Scientist: The target is a SnoaL-like domain-containing protein from the Terrabacteria group, possibly just one domain of it: MQNAEIFRTYLARFTSGDREGAAELLTEDFRFHGPMLQSEGKAAFLEGSAGLCPIMRGADVHRQWEAGDEVCSIYDFKIETSAGVSSIAMAEWTTFRDGKLAAARLIFDTAAMSALQPST

The starting design is an 89-residue minibinder: SNIDLNSDKLVLIRLTVFDKDLQEKEYKWFKRIVKEKFKKDDVQIEFNKNGIIEFFVKGRMFKLFHLILQQMTWILGMDTEIEVVGEVN

Predicted complex (target, then binder):
Amino acid sequence: MQNAEIFRTYLARFTSGDREGAAELLTEDFRFHGPMLQSEGKAAFLEGSAGLCPIMRGADVHRQWEAGDEVCSIYDFKIETSAGVSSIAMAEWTTFRDGKLAAARLIFDTAAMSALQPST
Amino acid sequence: SNIDLNSDKLVLIRLTVFDKDLQEKEYKWFKRIVKEKFKKDDVQIEFNKNGIIEFFVKGRMFKLFHLILQQMTWILGMDTEIEVVGEVN
Repeated sequence: MQNAEIFRTYLARFTSGDREGAAELLTEDFRFHGPMLQSEGKAAFLEGSAGLCPIMRGADVHRQWEAGDEVCSIYDFKIETSAGVSSIAMAEWTTFRDGKLAAARLIFDTAAMSALQPST
Repeated sequence: SNIDLNSDKLVLIRLTVFDKDLQEKEYKWFKRIVKEKFKKDDVQIEFNKNGIIEFFVKGRMFKLFHLILQQMTWILGMDTEIEVVGEVN
């Protein structure tokens, strides 16, 4: 299974709230760095991202590039608030080891997340 | 905390949405979230006379639910306050 396909499987599991299935595709030492979370280790990542589980509504992957053990993915991340479902554009740079995600750098505009709120 | 984390005793968590015009809308949304994502016996939700959202959570679910609620409201930038009241009879 190519690493790009593993990423798509991971992302589908993660964004559907299948936390156990998503965790199976992460290394124990998985490192995550994004605008709203930085974590070292799989357990810390799962704990730090728990609040997304009730509000995620899937993802649409538009483009991927794979070079060696690295994959870069461009996708729309779907999130629901009381105002409805919105999409946030994301770029994610992932590194793989033995068929699992070992590191991820997530890039998105946090202003897009703030704009989901009906106030302010 | 004096919450029994291994029990079926209910813990009351209050969520105040500061914008009063949004209180009922956010309650309806949280009600749907609780119904869709949690077992009915584990988490129950009410809307009180003062427009405050009240979650009644089994002690064994308290840590996870409280964490999720804190992170979800923070991620979304909601203008809210979360209060852990404690175990209820």

Where do they meet?

Colleague: Two binder helices lie against the target's helical stretch from Glu47 to Cys53, the adjoining Pro54 and Ile55, and the segment from Ile79 to Ser82. Target Met36, Met113, Gln117 and Pro118 also contribute. All the structures and outcomes here are computed predictions, untested by experiment.

Scientist: Binder Ile33, in the first helix, rests on target Pro54. Would the binder bind better or worse after p.Ile33Asp?

Colleague: Far worse, by prediction, with no reliable placement on the target. A carboxylate is probably a poor neighbour for the nonpolar proline ring. We keep the starting design.

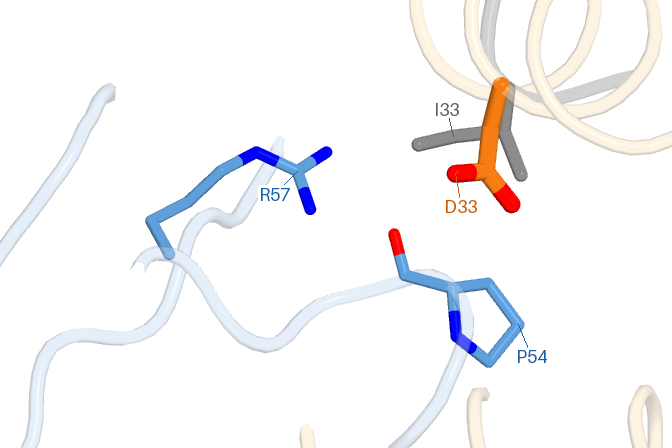
The p.Ile33Asp variant laid onto the earlier pose near target Pro54 and Arg57, with the old side chain gray, the new one orange and target residues blue. Dashes in these pictures mark polar contacts in a single prediction; the discussion ignores those that don't recur across predictions.

Scientist: Binder Lys37 touches target Pro54 near the like-charged Arg57, Trp74 lies on target Met36, and loop residue Gly77 grazes target Gln117. Does p.Lys37Phe+p.Trp74Tyr+p.Gly77Leu help or hurt?

Colleague: It helps in the predictions, giving a new best design so far. Phe37 keeps the Pro54 contact, Tyr74 stays on Met36, and Leu77 reaches target Met113 and Ser114. Less charge repulsion and more nonpolar contact could both contribute, but no single mutation can take the credit.

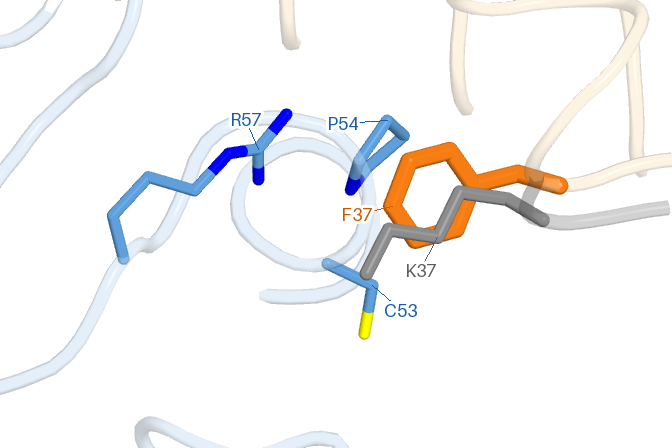
The p.Lys37Phe mutation with target Cys53, Pro54 and Arg57.

Scientist: Binder Trp29 covers target Ile55, Thr81 and Ser82, Leu67 brushes Glu47, and Met72 sits on Pro54 and Ile55. Does p.Trp29His+p.Leu67Asn+p.Met72Val compromise recognition of the target?

Colleague: Yes, predicted recognition suffers badly. His29 loses Ile55 and Val72 loses Pro54. Asn67 hydrogen-bonds to the Glu47 backbone, while binder Gln71 loses its own bond there. Smaller side chains may leave the hydrophobic patch poorly covered despite gains elsewhere, though the blame can't be apportioned.

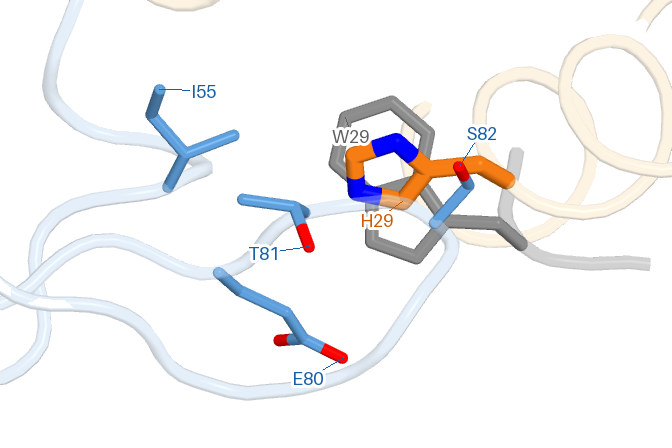
The p.Trp29His mutation with target Ile55, Glu80, Thr81 and Ser82.

Scientist: Binder Gln71 hydrogen-bonds to the backbone of target Glu47, Gly48, Ala50 and Gly51. Leu76 touches target Ile55 and Thr81, with a backbone bond to Gln117, and Leu77 contacts Met113 and Ser114. Does p.Gln71His+p.Leu76Ser+p.Leu77Ile make this a better binder?

Colleague: No, a much worse one is predicted, and its position on the target is uncertain. Disrupted hydrogen bonds or lost hydrophobic bulk could be responsible, but this variant can't separate them.

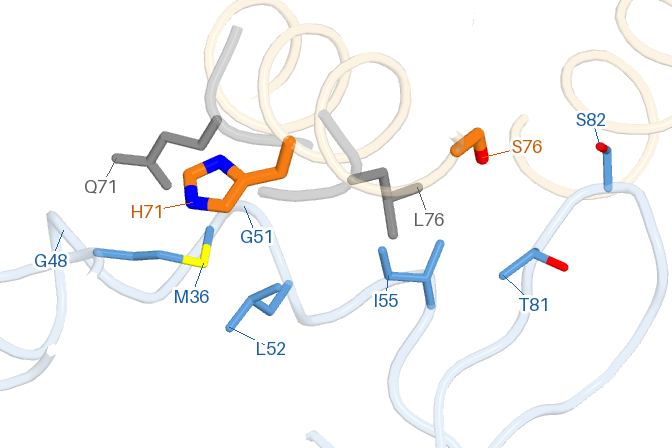
The p.Gln71His and p.Leu76Ser mutations with target Gly48, Gly51, Ile55 and Thr81.

Scientist: Tell me what p.Gln71Leu alone, at that backbone-bonding position, does to affinity for the target.

Colleague: It sharply lowers predicted affinity and leaves no trustworthy pose. Glutamine's amide both donates and accepts hydrogen bonds, which suits backbone left accessible by small glycine and alanine residues. Leucine does neither, and histidine, though polar, may have the wrong geometry.

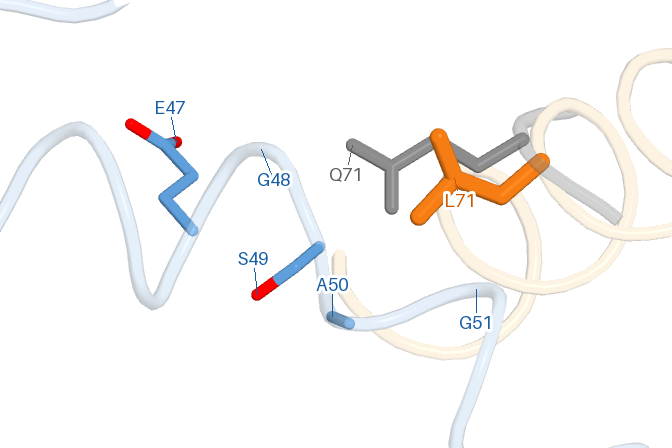
The p.Gln71Leu variant laid onto the earlier pose beside target Glu47 through Gly51.

Scientist: Binder Glu26 hydrogen-bonds to target Ser82. Would binding be better or worse after p.Glu26Arg?

Colleague: Much worse, the predictions say. Arg26 bonds to target Gln117 instead, and binder Leu22, Lys25 and Ile33 lose their contacts with Pro118, Ser82 and Pro54, respectively. The longer, oppositely charged side chain seems to unseat the first helix.

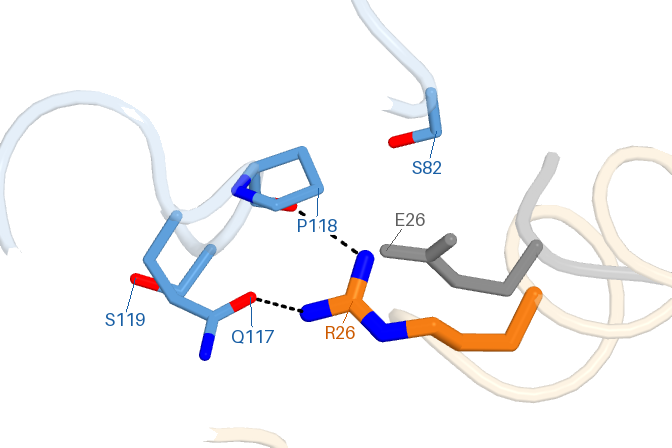
The p.Glu26Arg mutation with target Ser82, Gln117 and Pro118.

Scientist: Back to binder Leu76, against target Ile55 and Thr81. Does p.Leu76Asp help or hurt?

Colleague: It's predicted to hurt severely, and no convincing complex emerges. Aspartate branches like leucine, but burying its charge beside Ile55 would mean shedding water with little compensation.

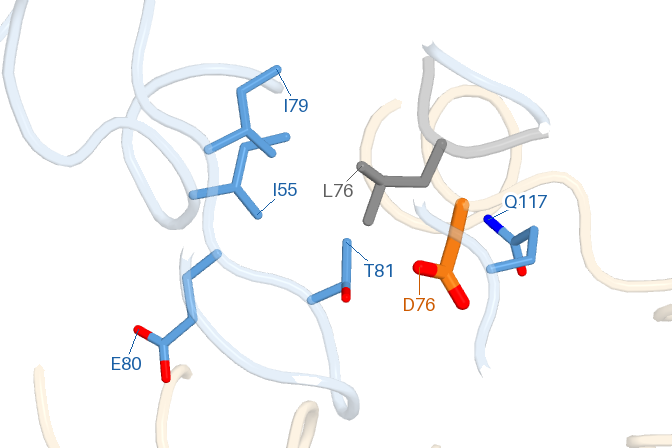
The p.Leu76Asp variant laid onto the earlier pose near target Ile55, Ile79 and Thr81.

Scientist: And at the same position, does p.Leu76Val compromise recognition?

Colleague: Yes, modelled recognition is weaker, though less drastically. Val76 keeps Thr81 and the backbone bond to Gln117 but loses Ile55, which binder Ile75 now touches. The position appears to need leucine's reach as well as its nonpolar character.

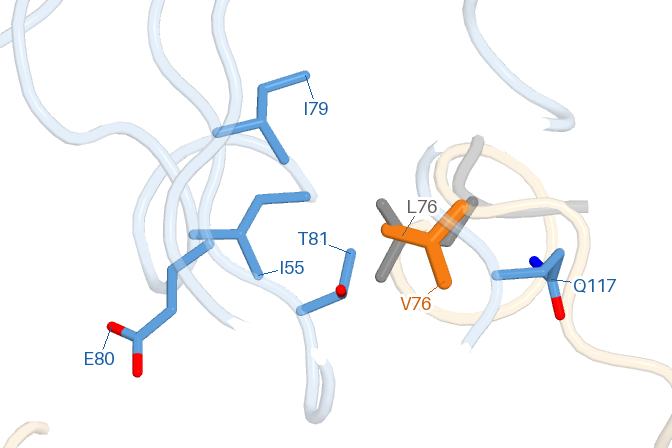
The p.Leu76Val mutation with target Ile55, Thr81 and Gln117.

Scientist: Returning to binder Glu26 and its bond to target Ser82, does p.Glu26Asp make a better binder?

Colleague: No, a far worse one in the model. Asp26 still bonds to Ser82 and adds contact with target Pro118, but binder Leu22 and Lys25 lose their contacts, as they do with arginine. Perhaps glutamate's length lets that bond form with the helix well seated. Keeping the charge isn't enough.

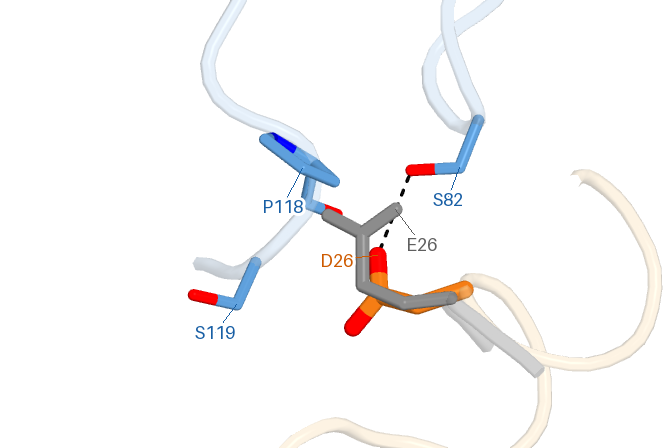
The p.Glu26Asp mutation with target Ser82, Pro118 and Ser119.

Scientist: Binder Leu22 leans on target Pro118. What does p.Leu22Glu do to affinity?

Colleague: It raises predicted affinity, so this becomes the best design so far. Glu22 still touches Pro118. Elsewhere, binder Trp29 gains a hydrogen bond to target Glu80 and Leu76 reaches Ile79, while Ile33 leaves Pro54. The local contact doesn't explain the gain, but a small shift in seating might.

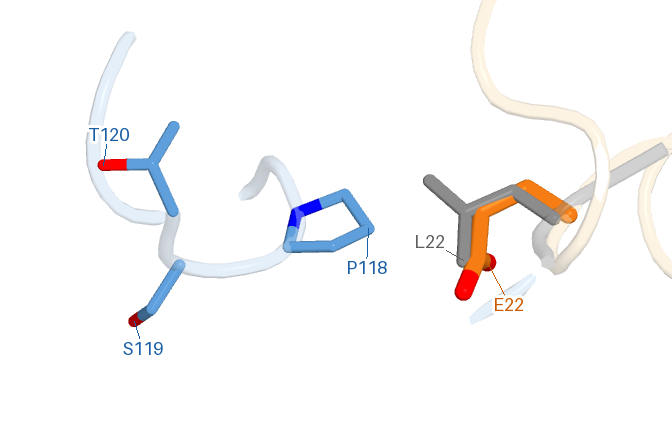
The p.Leu22Glu mutation with target Pro118, Ser119 and Thr120.

Scientist: Binder Ile75, in the second helix, now lies on target Gly51 and Leu52. Would binding be better or worse after p.Ile75Glu?

Colleague: Far worse, according to the model, which finds no dependable arrangement. That nonpolar surface probably offers nothing to offset a buried charge.

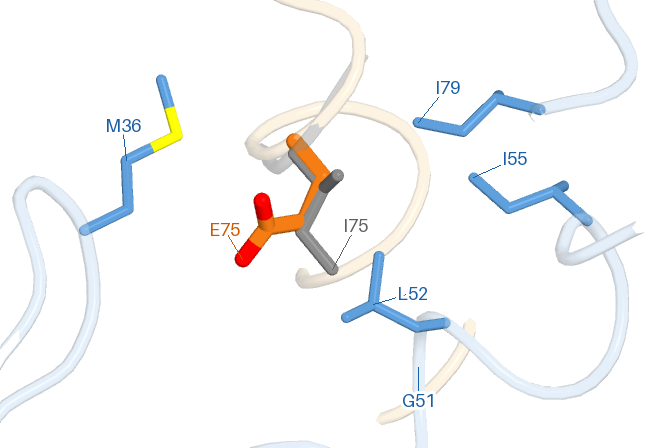
The p.Ile75Glu mutation with target Met36, Gly51, Leu52 and Ile55.

Scientist: Binder Ile68 nestles against target Ala50 and Pro54. Does p.Ile68His help or hurt?

Colleague: It hurts predicted binding a great deal. His68 only skims Ala50 and Gly51, and the Pro54 contact is gone. A flat, polar ring presumably fits this spot less well than a branched hydrocarbon.

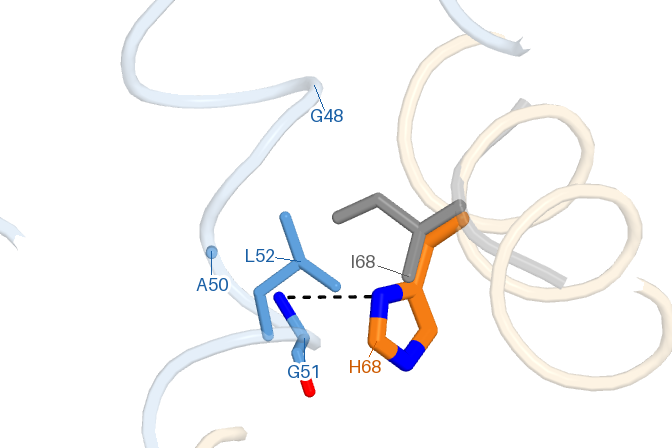
The p.Ile68His mutation near target Ala50 and Gly51, with the old binder laid onto the new pose.

Scientist: Take binder Ile75 again, on target Gly51 and Leu52. Does p.Ile75Phe compromise recognition?

Colleague: No, predicted recognition improves, and this is now the best design so far. Phe75 contacts target Met36, Ser49 and Leu52, and binder Tyr74 gains a hydrogen bond to the Met36 backbone. The larger ring likely fills nonpolar space that isoleucine leaves open.

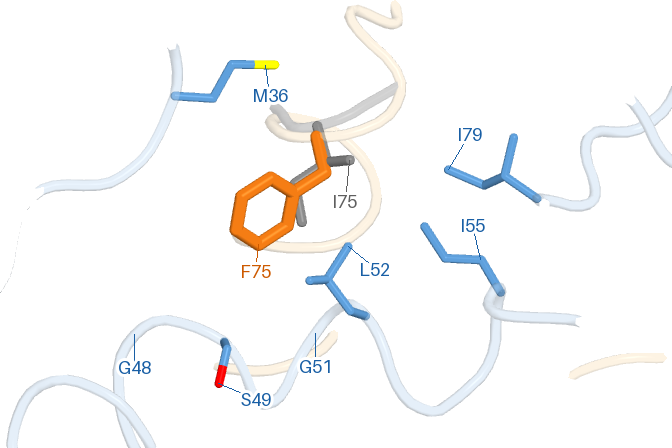
The p.Ile75Phe mutation with target Met36, Ser49, Gly51 and Leu52.

Scientist: With that ring against target Met36, Ser49 and Leu52, does p.Phe75Leu make a better binder?

Colleague: No, it's expected to be much worse. Leu75 keeps Met36 and Leu52 but misses Ser49, and binder Leu76 loses target Ile79. Together with isoleucine and glutamate, this suggests that size and shape matter here along with hydrophobicity.

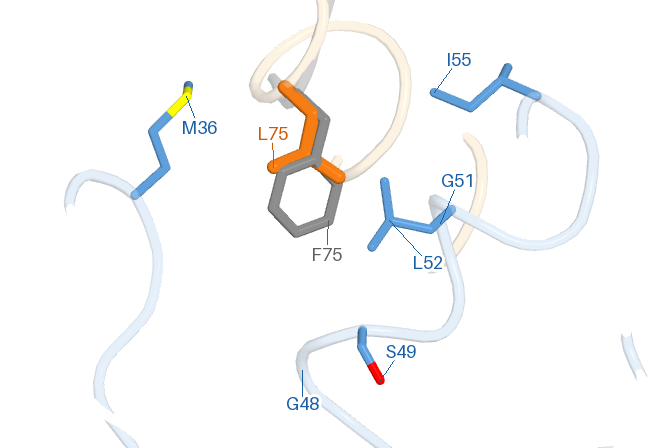
The p.Phe75Leu mutation with target Met36, Ser49 and Leu52.

Scientist: Binder Tyr74 rests on target Met36 and bonds to its backbone. Tell me what p.Tyr74Asn does to affinity.

Colleague: It lowers computed affinity. Asn74 makes only glancing contact with Met36, and the hydrogen bond disappears. Asparagine is probably too short to cover the methionine as tyrosine and tryptophan do.

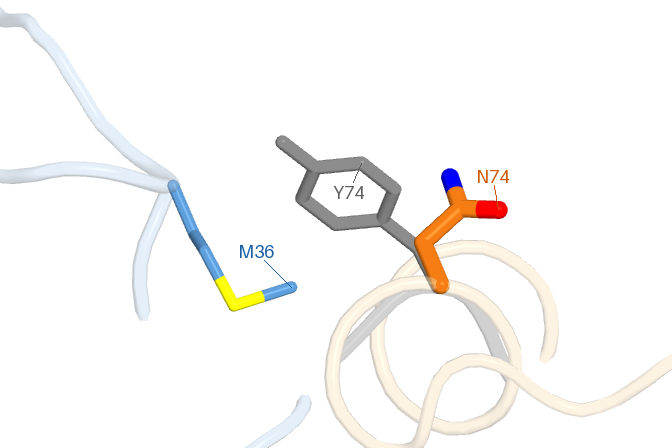
The p.Tyr74Asn mutation with target Met36.

Scientist: Binder Leu77 now touches target Met36, Met113 and Ser114. Would binding be better or worse after p.Leu77Tyr?

Colleague: Neither, it's predicted to be similar, so leucine stays. Tyr77 meets the same residues, suggesting that this loop position has room for a ring but gains nothing from it.

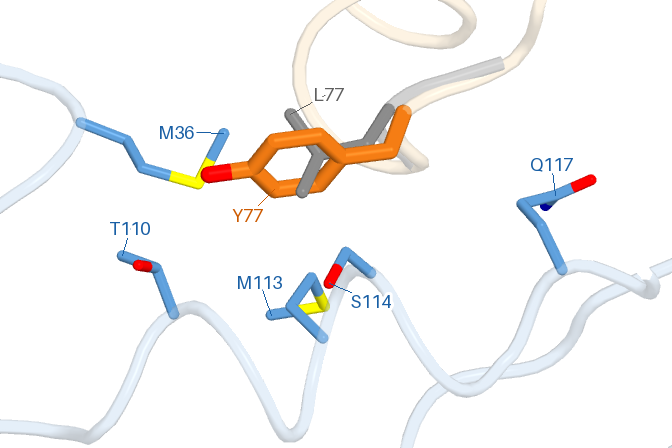
The p.Leu77Tyr mutation with target Met36, Met113 and Ser114.

Scientist: Binder Trp29 spans target Ile55, Glu80, Thr81 and Ser82, hydrogen-bonding to Glu80 and the Thr81 backbone. Does p.Trp29Arg help or hurt?

Colleague: It hurts heavily in the predictions, leaving no credible pose. Arginine could in principle pair with Glu80, but it probably can't replace the indole's broad nonpolar face. That fits the histidine variant's loss of Ile55 too.

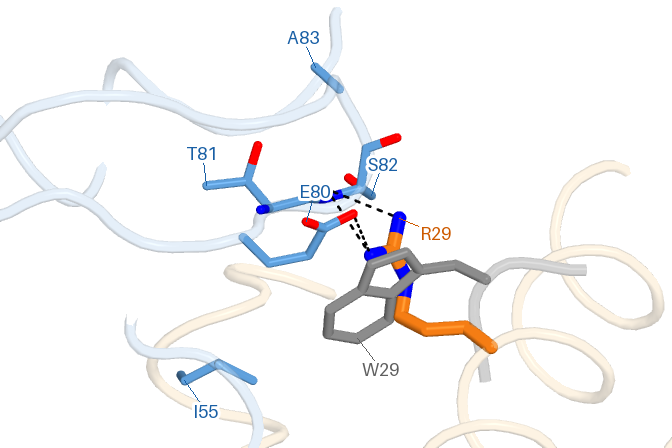
The p.Trp29Arg mutation with target Ile55, Glu80, Thr81 and Ser82.

Scientist: Which design comes out best overall?

Colleague: The one carrying p.Leu22Glu+p.Lys37Phe+p.Trp74Tyr+p.Ile75Phe+p.Gly77Leu. It's predicted to bind far better than the start, with a confidently modelled interface. Its sequence is: SNIDLNSDKLVLIRLTVFDKDEQEKEYKWFKRIVKEFFKKDDVQIEFNKNGIIEFFVKGRMFKLFHLILQQMTYFLLMDTEIEVVGEVN

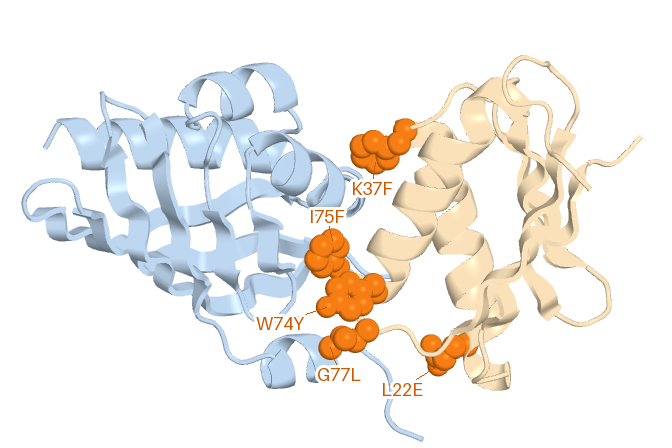
The whole final complex, with the target pale blue, the binder pale orange and the side chains that differ from the start as orange spheres.

Scientist: So what does this target want from a binder?

Colleague: The predictions favor well-fitted hydrophobic side chains on the second helix: Ile68 against target Ala50 and Pro54, Phe75 against Met36, Ser49 and Leu52, and Leu76 against Ile55, Ile79 and Thr81. Beside them, they favor an aromatic at binder position 74 over target Met36, and Gln71 bonding to the target's helical backbone.

On the first helix, they favor Trp29 across target Ile55 and Glu80 to Ser82, Glu26 bonded to Ser82, and glutamate over leucine at position 22. Binder Met72 and Phe37 also cover target Pro54, and Arg32 forms a salt bridge with Glu80, though none is varied alone. Binder position 77 takes leucine or tyrosine about equally well.

They argue against acidic residues at binder positions 33, 75 and 76, smaller side chains at 74 to 76, and replacing Trp29, Ile68 or Gln71. Even conservative swaps, such as aspartate for Glu26 or valine for Leu76, weaken predicted binding.